# Mutating a minibinder against a Patescibacteria polymerase nucleotidyl transferase domain-containing protein

Target sequence: MAAKIHLDQALLSQVRHYQENLTNAGIKARLIIFGSQAKKKAKPWSDIDVCVVSDIFGKNRHTERVRLMRLTDEISLDIEPHPYHPKDLADKWDPLAQEIRKYGVAWREAAP

Starting binder sequence: QNNGLTNAEKAEIGQDMLDALLEWAREDGVELDEEFVRRIREMLAEARRIEDEDAQEDAWDAVFDALGELFDRVRRQ

Computed backbone of the complex, before any changes:
């Protein structure tokens, strides 16, 4: 468990809701929350960056991002989804992938 | 920085990356250095077993650096 996790219950509830939306849409994905620490200095309260990792991504980033943005309906926090194929997380020349690998926090829904 | 992935999560994600890179290479007909791939597998297995926290973080950084090199090799073929 990371020593400096600042994820409050409201944020966790909204990410859970987003995971449910993805599941209902037939998207099996790993979610990695990132960016909140890097953005605190500029905009401390607005966006939650969520990397959505799935084998179905990596073909057309614009279309994939639009699909993921549509699944943020009914969520009160501003989720910014970022679609990634697992292979694309390895790209060391992609600064966002670097941030996700170094500072991301994986989301996992606890099973009943 | 302590907001990162756990060791188990790094192992899962690292393995997923490796598997996806190997599949991508196969689909595109890219031949990979088998010894380099074997070294990455060993690095993945070893990183989980390191007890010293700083040394373990360095080992995971090395794993992800190696996966990034593998990515570059597949893309540039």
């Amino acid at each position: 468990m990371a020593a400096k996790i600042h994820l409050d219950q409201a944020l966790l509830s909204q990410v859970r809701h987003y995971q449910e939306n993805l599941t209902n849409a037939g998207i099996k994905a790993r979610l990695i929350i990132f960016g909140s620490q890097a953005k605190k200095k500029a905009k401390p309260w607005s966006d939650i960056d969520v990397c959505v990792v799935s084998d179905i991504f990596g073909k057309n980033r614009h279309t994939e991002r639009v699909r993921l943005m549509r699944l943020t309906d009914e969520i009160s926090l501003d989720i910014e989804p970022h679609p990634y194929h697992p292979k694309d997380l390895a790209d060391k020349w992609d600064p966002l992938a670097q941030e996700i690998r170094k500072y991301g926090v994986a989301w996992r829904e606890a099973a009943p | 920085q302590n907001n990162g992935l756990t060791n188990a999560e790094k192992a899962e994600i690292g393995q997923d990356m490796l598997d996806a890179l190997l599949e991508w290479a196969r689909e595109d007909g890219v031949e990979l250095d088998e010894e380099f791939v074997r070294r990455i597998r060993e690095m993945l297995a070893e990183a989980r077993r390191i007890e010293d926290e700083d040394a373990q973080e360095d080992a995971w950084d090395a794993v992800f650096d190696a996966l990034g090199e593998l990515f570059d090799r597949v893309r540039r073929q």

All structures and binding effects here are predicted by computer rather than measured.

## Variant 1

Do the binder mutations Glu9Asp and Phe71Tyr enhance binding to the target?

Prediction: Yes, greatly. In helix 1, the shorter Asp9 still packs against target Ala106 and gains a salt bridge to Arg108. In helix 3, Tyr71 keeps the phenylalanine's contacts with target Lys87, Ala90 and Asp91, while its hydroxyl allows a hydrogen bond to Asp88. Either new polar contact could explain the gain. Both mutations carry forward.

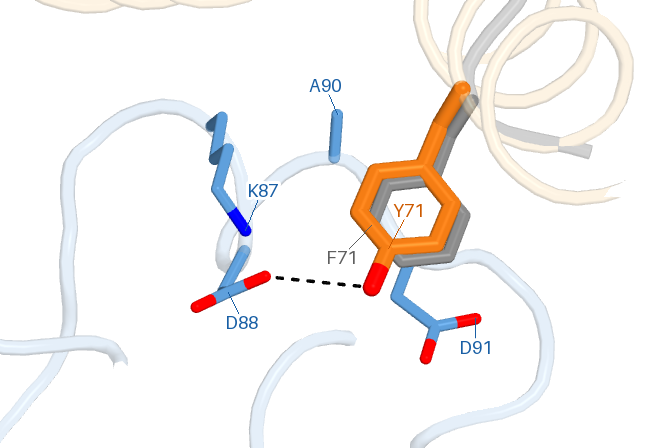
Phe71Tyr beside target Lys87, Asp88, Ala90 and Asp91, with the old side chain gray, the new one orange and target residues blue. In every panel, a dashed line is a polar contact in that particular model; some don't hold up in repeat predictions, and the text doesn't count them.

## Variant 2

If the best design so far acquires Met17Tyr and Leu67Phe, which way does binding move?

Prediction: Sharply downward. Met17 in helix 1 lies against target Leu89, Ala90 and Arg101, while Leu67 in helix 3 grazes Ala90. The variant has no reliable docked structure. Rigid rings may crowd this patch, but either mutation could be responsible, and both are dropped.

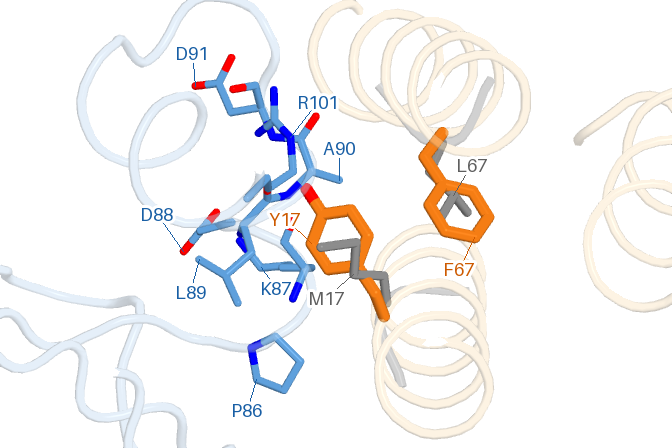
Met17Tyr and Leu67Phe, laid onto the earlier design's pose, near target Leu89, Ala90 and Arg101.

## Variant 3

Any binding penalty from Leu21Phe and Gly68Asn?

Prediction: Yes, a heavy one. Leu21 in helix 1 rests on target Lys87, and Gly68 in helix 3 just reaches Ala90 and Lys92. Both replacements add bulk, perhaps too much, though the variant's placement is too uncertain to tell. Neither is kept.

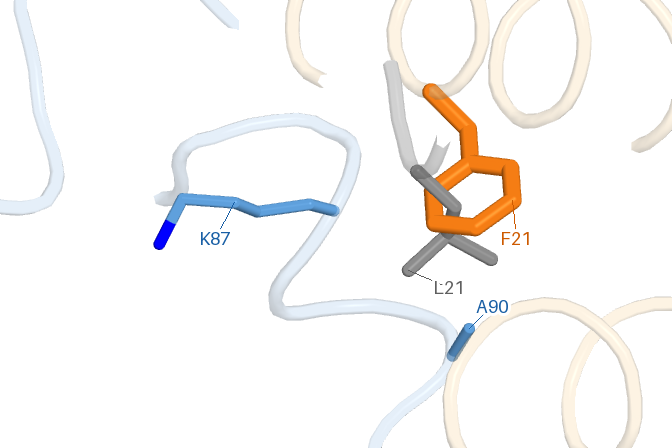
Leu21Phe near target Lys87 and Ala90.

## Variant 4

Is binding diminished in the Ala20Gly variant?

Prediction: No, it is enhanced. Ala20 in helix 1 packs against target Pro86 and Lys87, whereas glycine only brushes His85 and Lys87. Binder Asp16 now meets Pro86, suggesting that losing the methyl group lets the helix settle more comfortably, despite glycine's usual cost to helix stability. Gly20 carries forward.

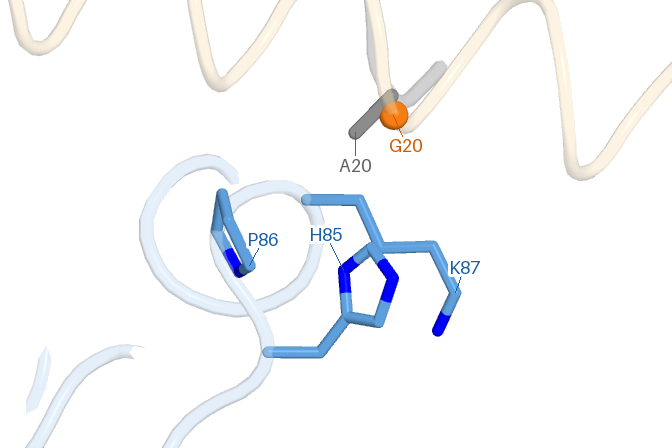
Ala20Gly beside target His85, Pro86 and Lys87.

## Variant 5

With Asn3Tyr and Met17Glu, does the binder still hold onto the target as well as before?

Prediction: Yes, about as well. In the N-terminal loop, Asn3 has no stable partner, while Tyr3 reaches target Lys4. Glu17 preserves methionine's packing on target Leu89 and Ala90, and its negative charge pairs with Arg101. These plausible additions bring no net gain, so neither is kept.

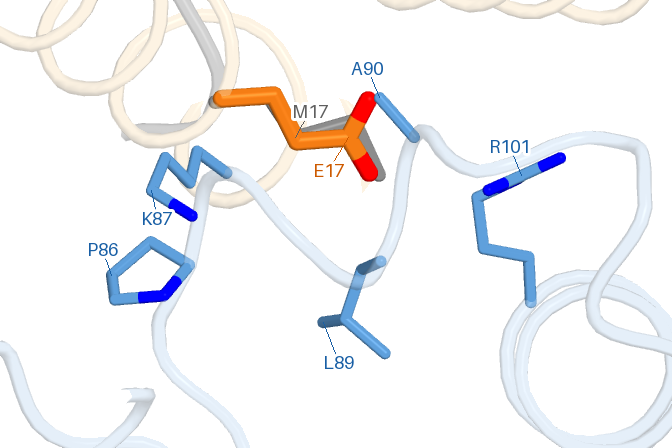
Met17Glu beside target Leu89, Ala90 and Arg101.

## Variant 6

Do Leu5Phe and Arg75Lys enhance binding?

Prediction: No, it is essentially unaltered. In the N-terminal loop, Phe5 retains leucine's contacts with target Ile32 and Ala106 and adds Arg101. In helix 3, Arg75 forms a salt bridge with target Asp91 and leans on Trp93, but the shorter lysine sustains neither contact. The effects may cancel or both be small. The pair is set aside.

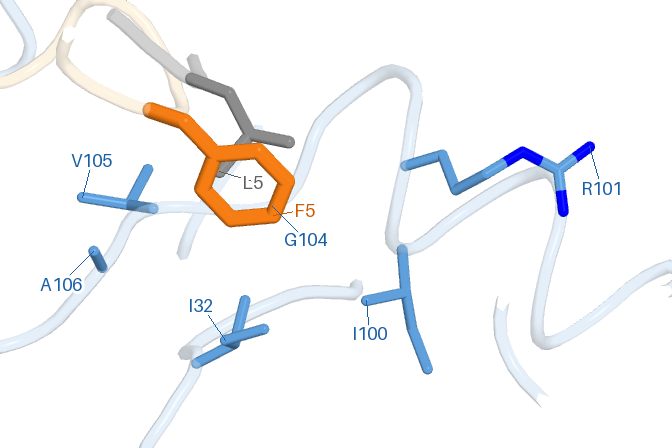
Leu5Phe near target Ile32, Arg101 and Ala106.

## Variant 7

Which way does binding move with Leu5Phe alone?

Prediction: Probably nowhere. Like leucine, the ring touches target Ile32 and Ala106, and it also covers Gly104 and Val105. This largely nonpolar patch appears to accept either side chain, which suggests Arg75Lys also matters little in variant 6. Leu5 stays.

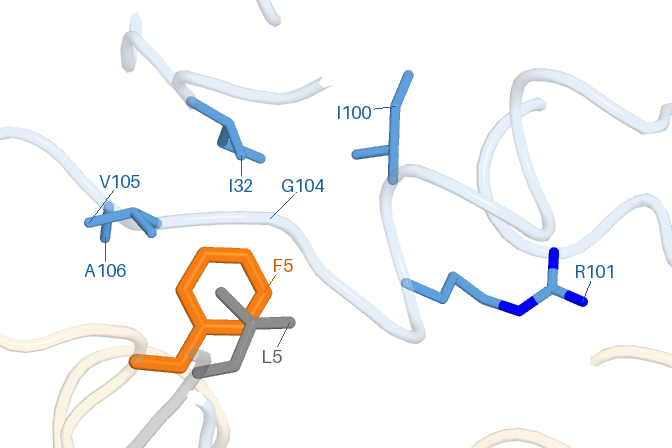
Leu5Phe beside target Ile32, Gly104, Val105 and Ala106.

## Variant 8

Any binding penalty from Ile13Val?

Prediction: None to speak of, and no bonus either. Ile13 in helix 1 only skims target Ile32 and Leu89, while the smaller valine rests on Arg30. Isoleucine's extra carbon seems to contribute little. The best design so far is unchanged.

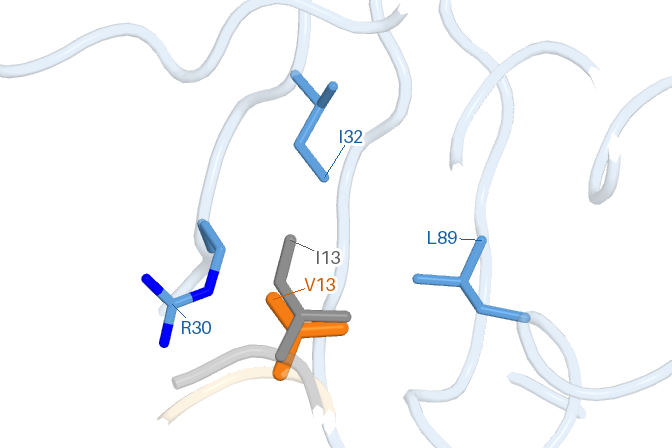
Ile13Val near target Arg30, Ile32 and Leu89.

## Variant 9

Is binding diminished in the Tyr71Asn variant?

Prediction: No, it is about the same. Asparagine loses tyrosine's hydrogen bond to target Asp88 but makes one to the Lys87 backbone, and still contacts Ala90 and Asp91. Binder Asp72 also no longer sits near the like charge of target Asp91. These changes may compensate for the missing ring. Tyr71 stays.

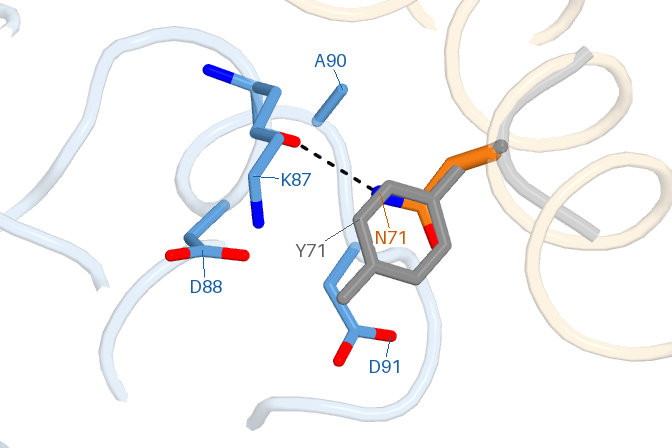
Tyr71Asn beside target Lys87, Asp88, Ala90 and Asp91.

## Variant 10

With Glu12Tyr and Met17Leu, does the binder hold on as well as before?

Prediction: No, far less well. Tyrosine removes the charge behind the salt bridge from Glu12, in helix 1, to target Arg30. Branched leucine may also fit worse than methionine against target Leu89, Ala90 and Arg101. No dependable bound arrangement emerges, and the two effects cannot be separated. Both mutations are dropped.

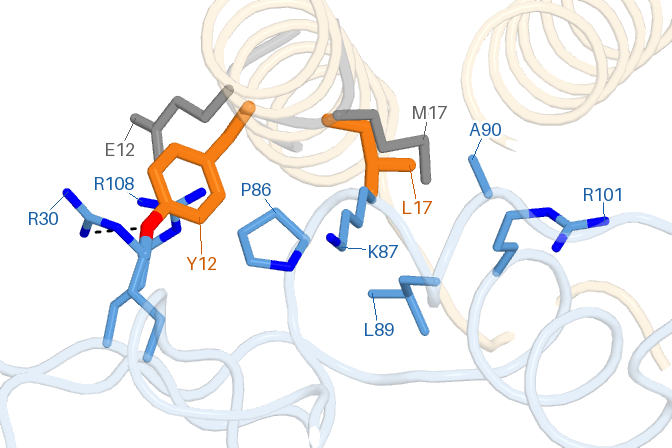
Glu12Tyr and Met17Leu near target Arg30, Leu89, Ala90 and Arg101.

## Variant 11

Do Leu21Tyr and Leu67Met enhance binding?

Prediction: No, they greatly reduce it. The original leucines meet target Lys87 and, faintly, Ala90, respectively, and the variant cannot be placed with confidence. The result echoes variants 2 and 3, hinting that these leucines help the helices fit, although neither is mutated alone. Both leucines stay.

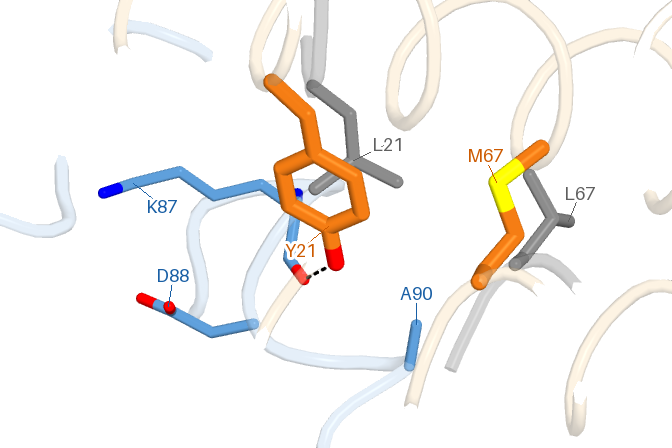
Leu21Tyr and Leu67Met near target Lys87, Asp88 and Ala90.

## Variant 12

If the best design so far acquires Asp9Trp, which way does binding move?

Prediction: Most likely it stays flat. Tryptophan gives up the salt bridge to target Arg108, instead covering Ile32, Gly104 and Ala106 and hydrogen bonding to the Gly104 backbone. The binder shifts, with its Glu12 packing on target Arg30 and its Met17 on Pro86. New packing apparently offsets the lost charge pair. Asp9 stays.

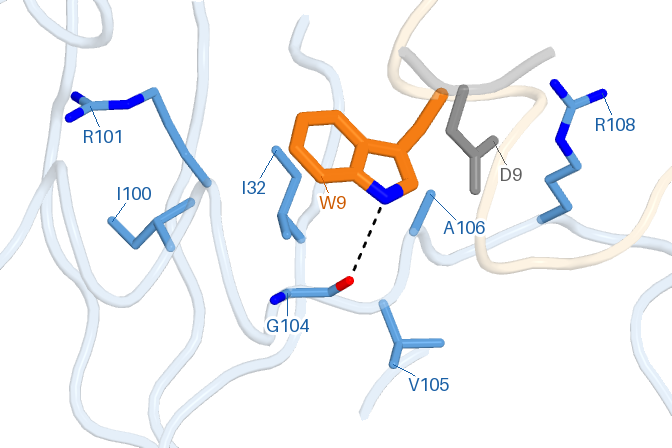
Asp9Trp near target Ile32, Gly104, Ala106 and Arg108.

## Variant 13

Any binding penalty from Leu5Ile and Tyr71Ile?

Prediction: Yes, a large one. Ile5 loses leucine's contact with target Ile32 and merely grazes Val105 and Ala106. Ile71 keeps only target Ala90, losing Lys87, Asp91 and the hydrogen bond to Asp88. Binder Asp72 no longer lies near target Asp91, but any relief seems outweighed by thinner contact at both sites. Neither mutation is kept.

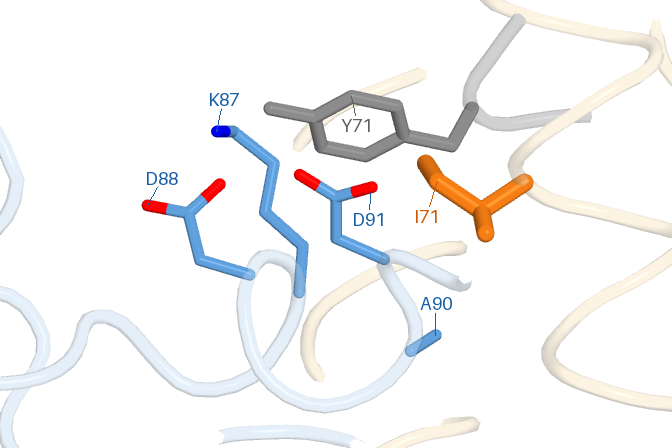
Tyr71Ile near target Lys87, Asp88, Ala90 and Asp91.

## Variant 14

Is binding diminished by Asp72His and Arg75Ala?

Prediction: No, it is roughly unchanged. Asp72 in helix 3 forms a salt bridge with target Lys92 and a hydrogen bond with Trp93, but lies near the negative Asp91. Histidine instead hydrogen bonds to Asp91 and packs against Lys92 and Trp93. Ala75 loses arginine's contacts with Asp91 and Trp93, and binder Tyr71 loses its bond to target Asp88. Gains and losses may balance. The pair is set aside.

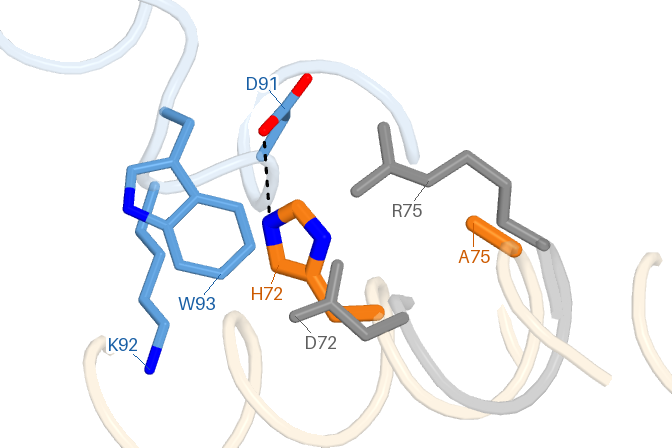
Asp72His and Arg75Ala beside target Asp91, Lys92 and Trp93.

## Variant 15

Does the Asp72Tyr variant still hold onto the target as well as before?

Prediction: Yes, about as well. Tyrosine replaces aspartate's polar contacts with a light touch on target Trp93. The salt bridges from binder Glu69 to target Lys92 and binder Arg75 to target Asp91 also vanish. Perhaps removing the repulsion from Asp91 compensates, or these charge pairs are worth little. Asp72 stays.

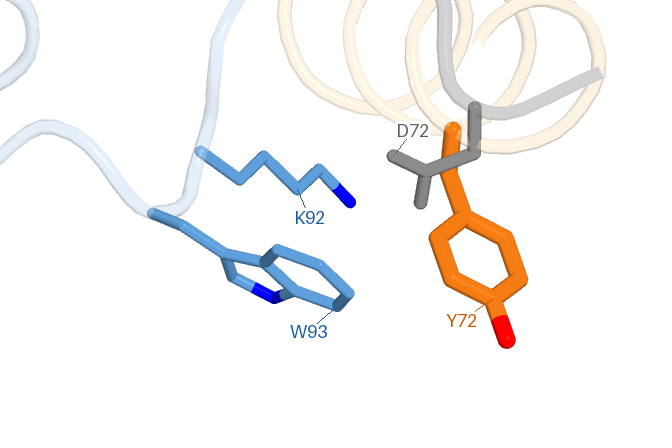
Asp72Tyr near target Lys92 and Trp93.

## Variant 16

Do Gln1Ser and Leu5Phe enhance binding?

Prediction: Yes, they do. At the N-terminus, Gln1 has no lasting contact, while Ser1 brushes target Lys102. Phe5 again extends leucine's contacts with target Ile32 and Ala106 to Gly104 and Val105, and binder Gly4 gains a backbone-to-backbone hydrogen bond with Ala106. Since Leu5Phe alone is neutral, serine appears to matter, independently or together with the ring, perhaps by helping the loop lie against the target. Both carry forward.

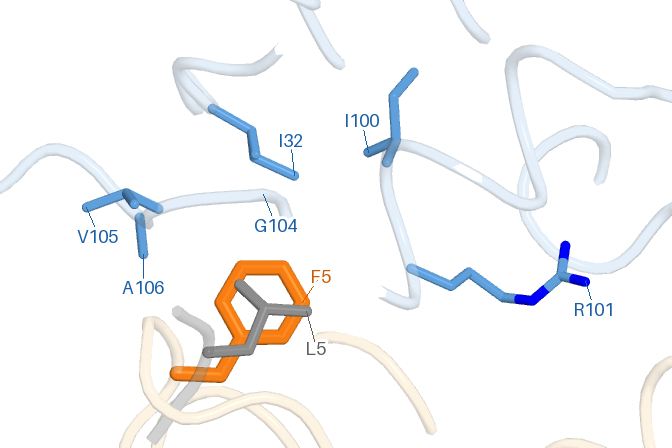
Leu5Phe beside target Ile32, Gly104, Val105 and Ala106.

## The resulting design

Variant 16 is the best overall, combining Gln1Ser, Leu5Phe, Glu9Asp, Ala20Gly and Phe71Tyr. It is predicted to bind far better than the starting design, with a confidently modelled interface.

Final binder sequence: SNNGFTNADKAEIGQDMLDGLLEWAREDGVELDEEFVRRIREMLAEARRIEDEDAQEDAWDAVFDALGELYDRVRRQ

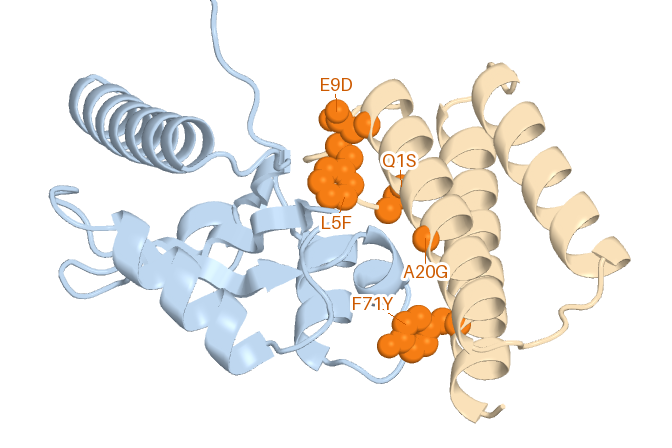
The whole final complex, with the target pale blue, the binder pale orange and side chains that differ from the start as orange spheres.

## What this target wants from a binder

In the N-terminal loop, the predictions favor leucine or phenylalanine at position 5 against target Ile32 and Ala106, with phenylalanine best alongside Ser1. Binder Asn2 and Gly4 secure the loop through hydrogen bonds to the target's backbone.

Along helix 1, they favor acidic Asp9 and Glu12 facing target Arg108 and Arg30, though tryptophan also serves at 9. Position 13 accepts isoleucine or valine. Position 17 suits a flexible, unbranched side chain, methionine or possibly glutamate, over target Leu89 and Ala90. Glycine is preferred to alanine at 20, near target Pro86, while Leu21 and Trp24 pack against Lys87.

In helix 3, they favor a side chain at 71 that both packs and hydrogen bonds around target Lys87 to Asp91, as tyrosine and asparagine do. Positions 72 and 75 are more forgiving.

The predictions argue against rings at 17 or 21, leucine at 17, extra bulk at 68, isoleucine at 5 or 71, and replacing Glu12 or Leu67. Each of these warnings comes from a double mutation, so the individual culprits remain uncertain.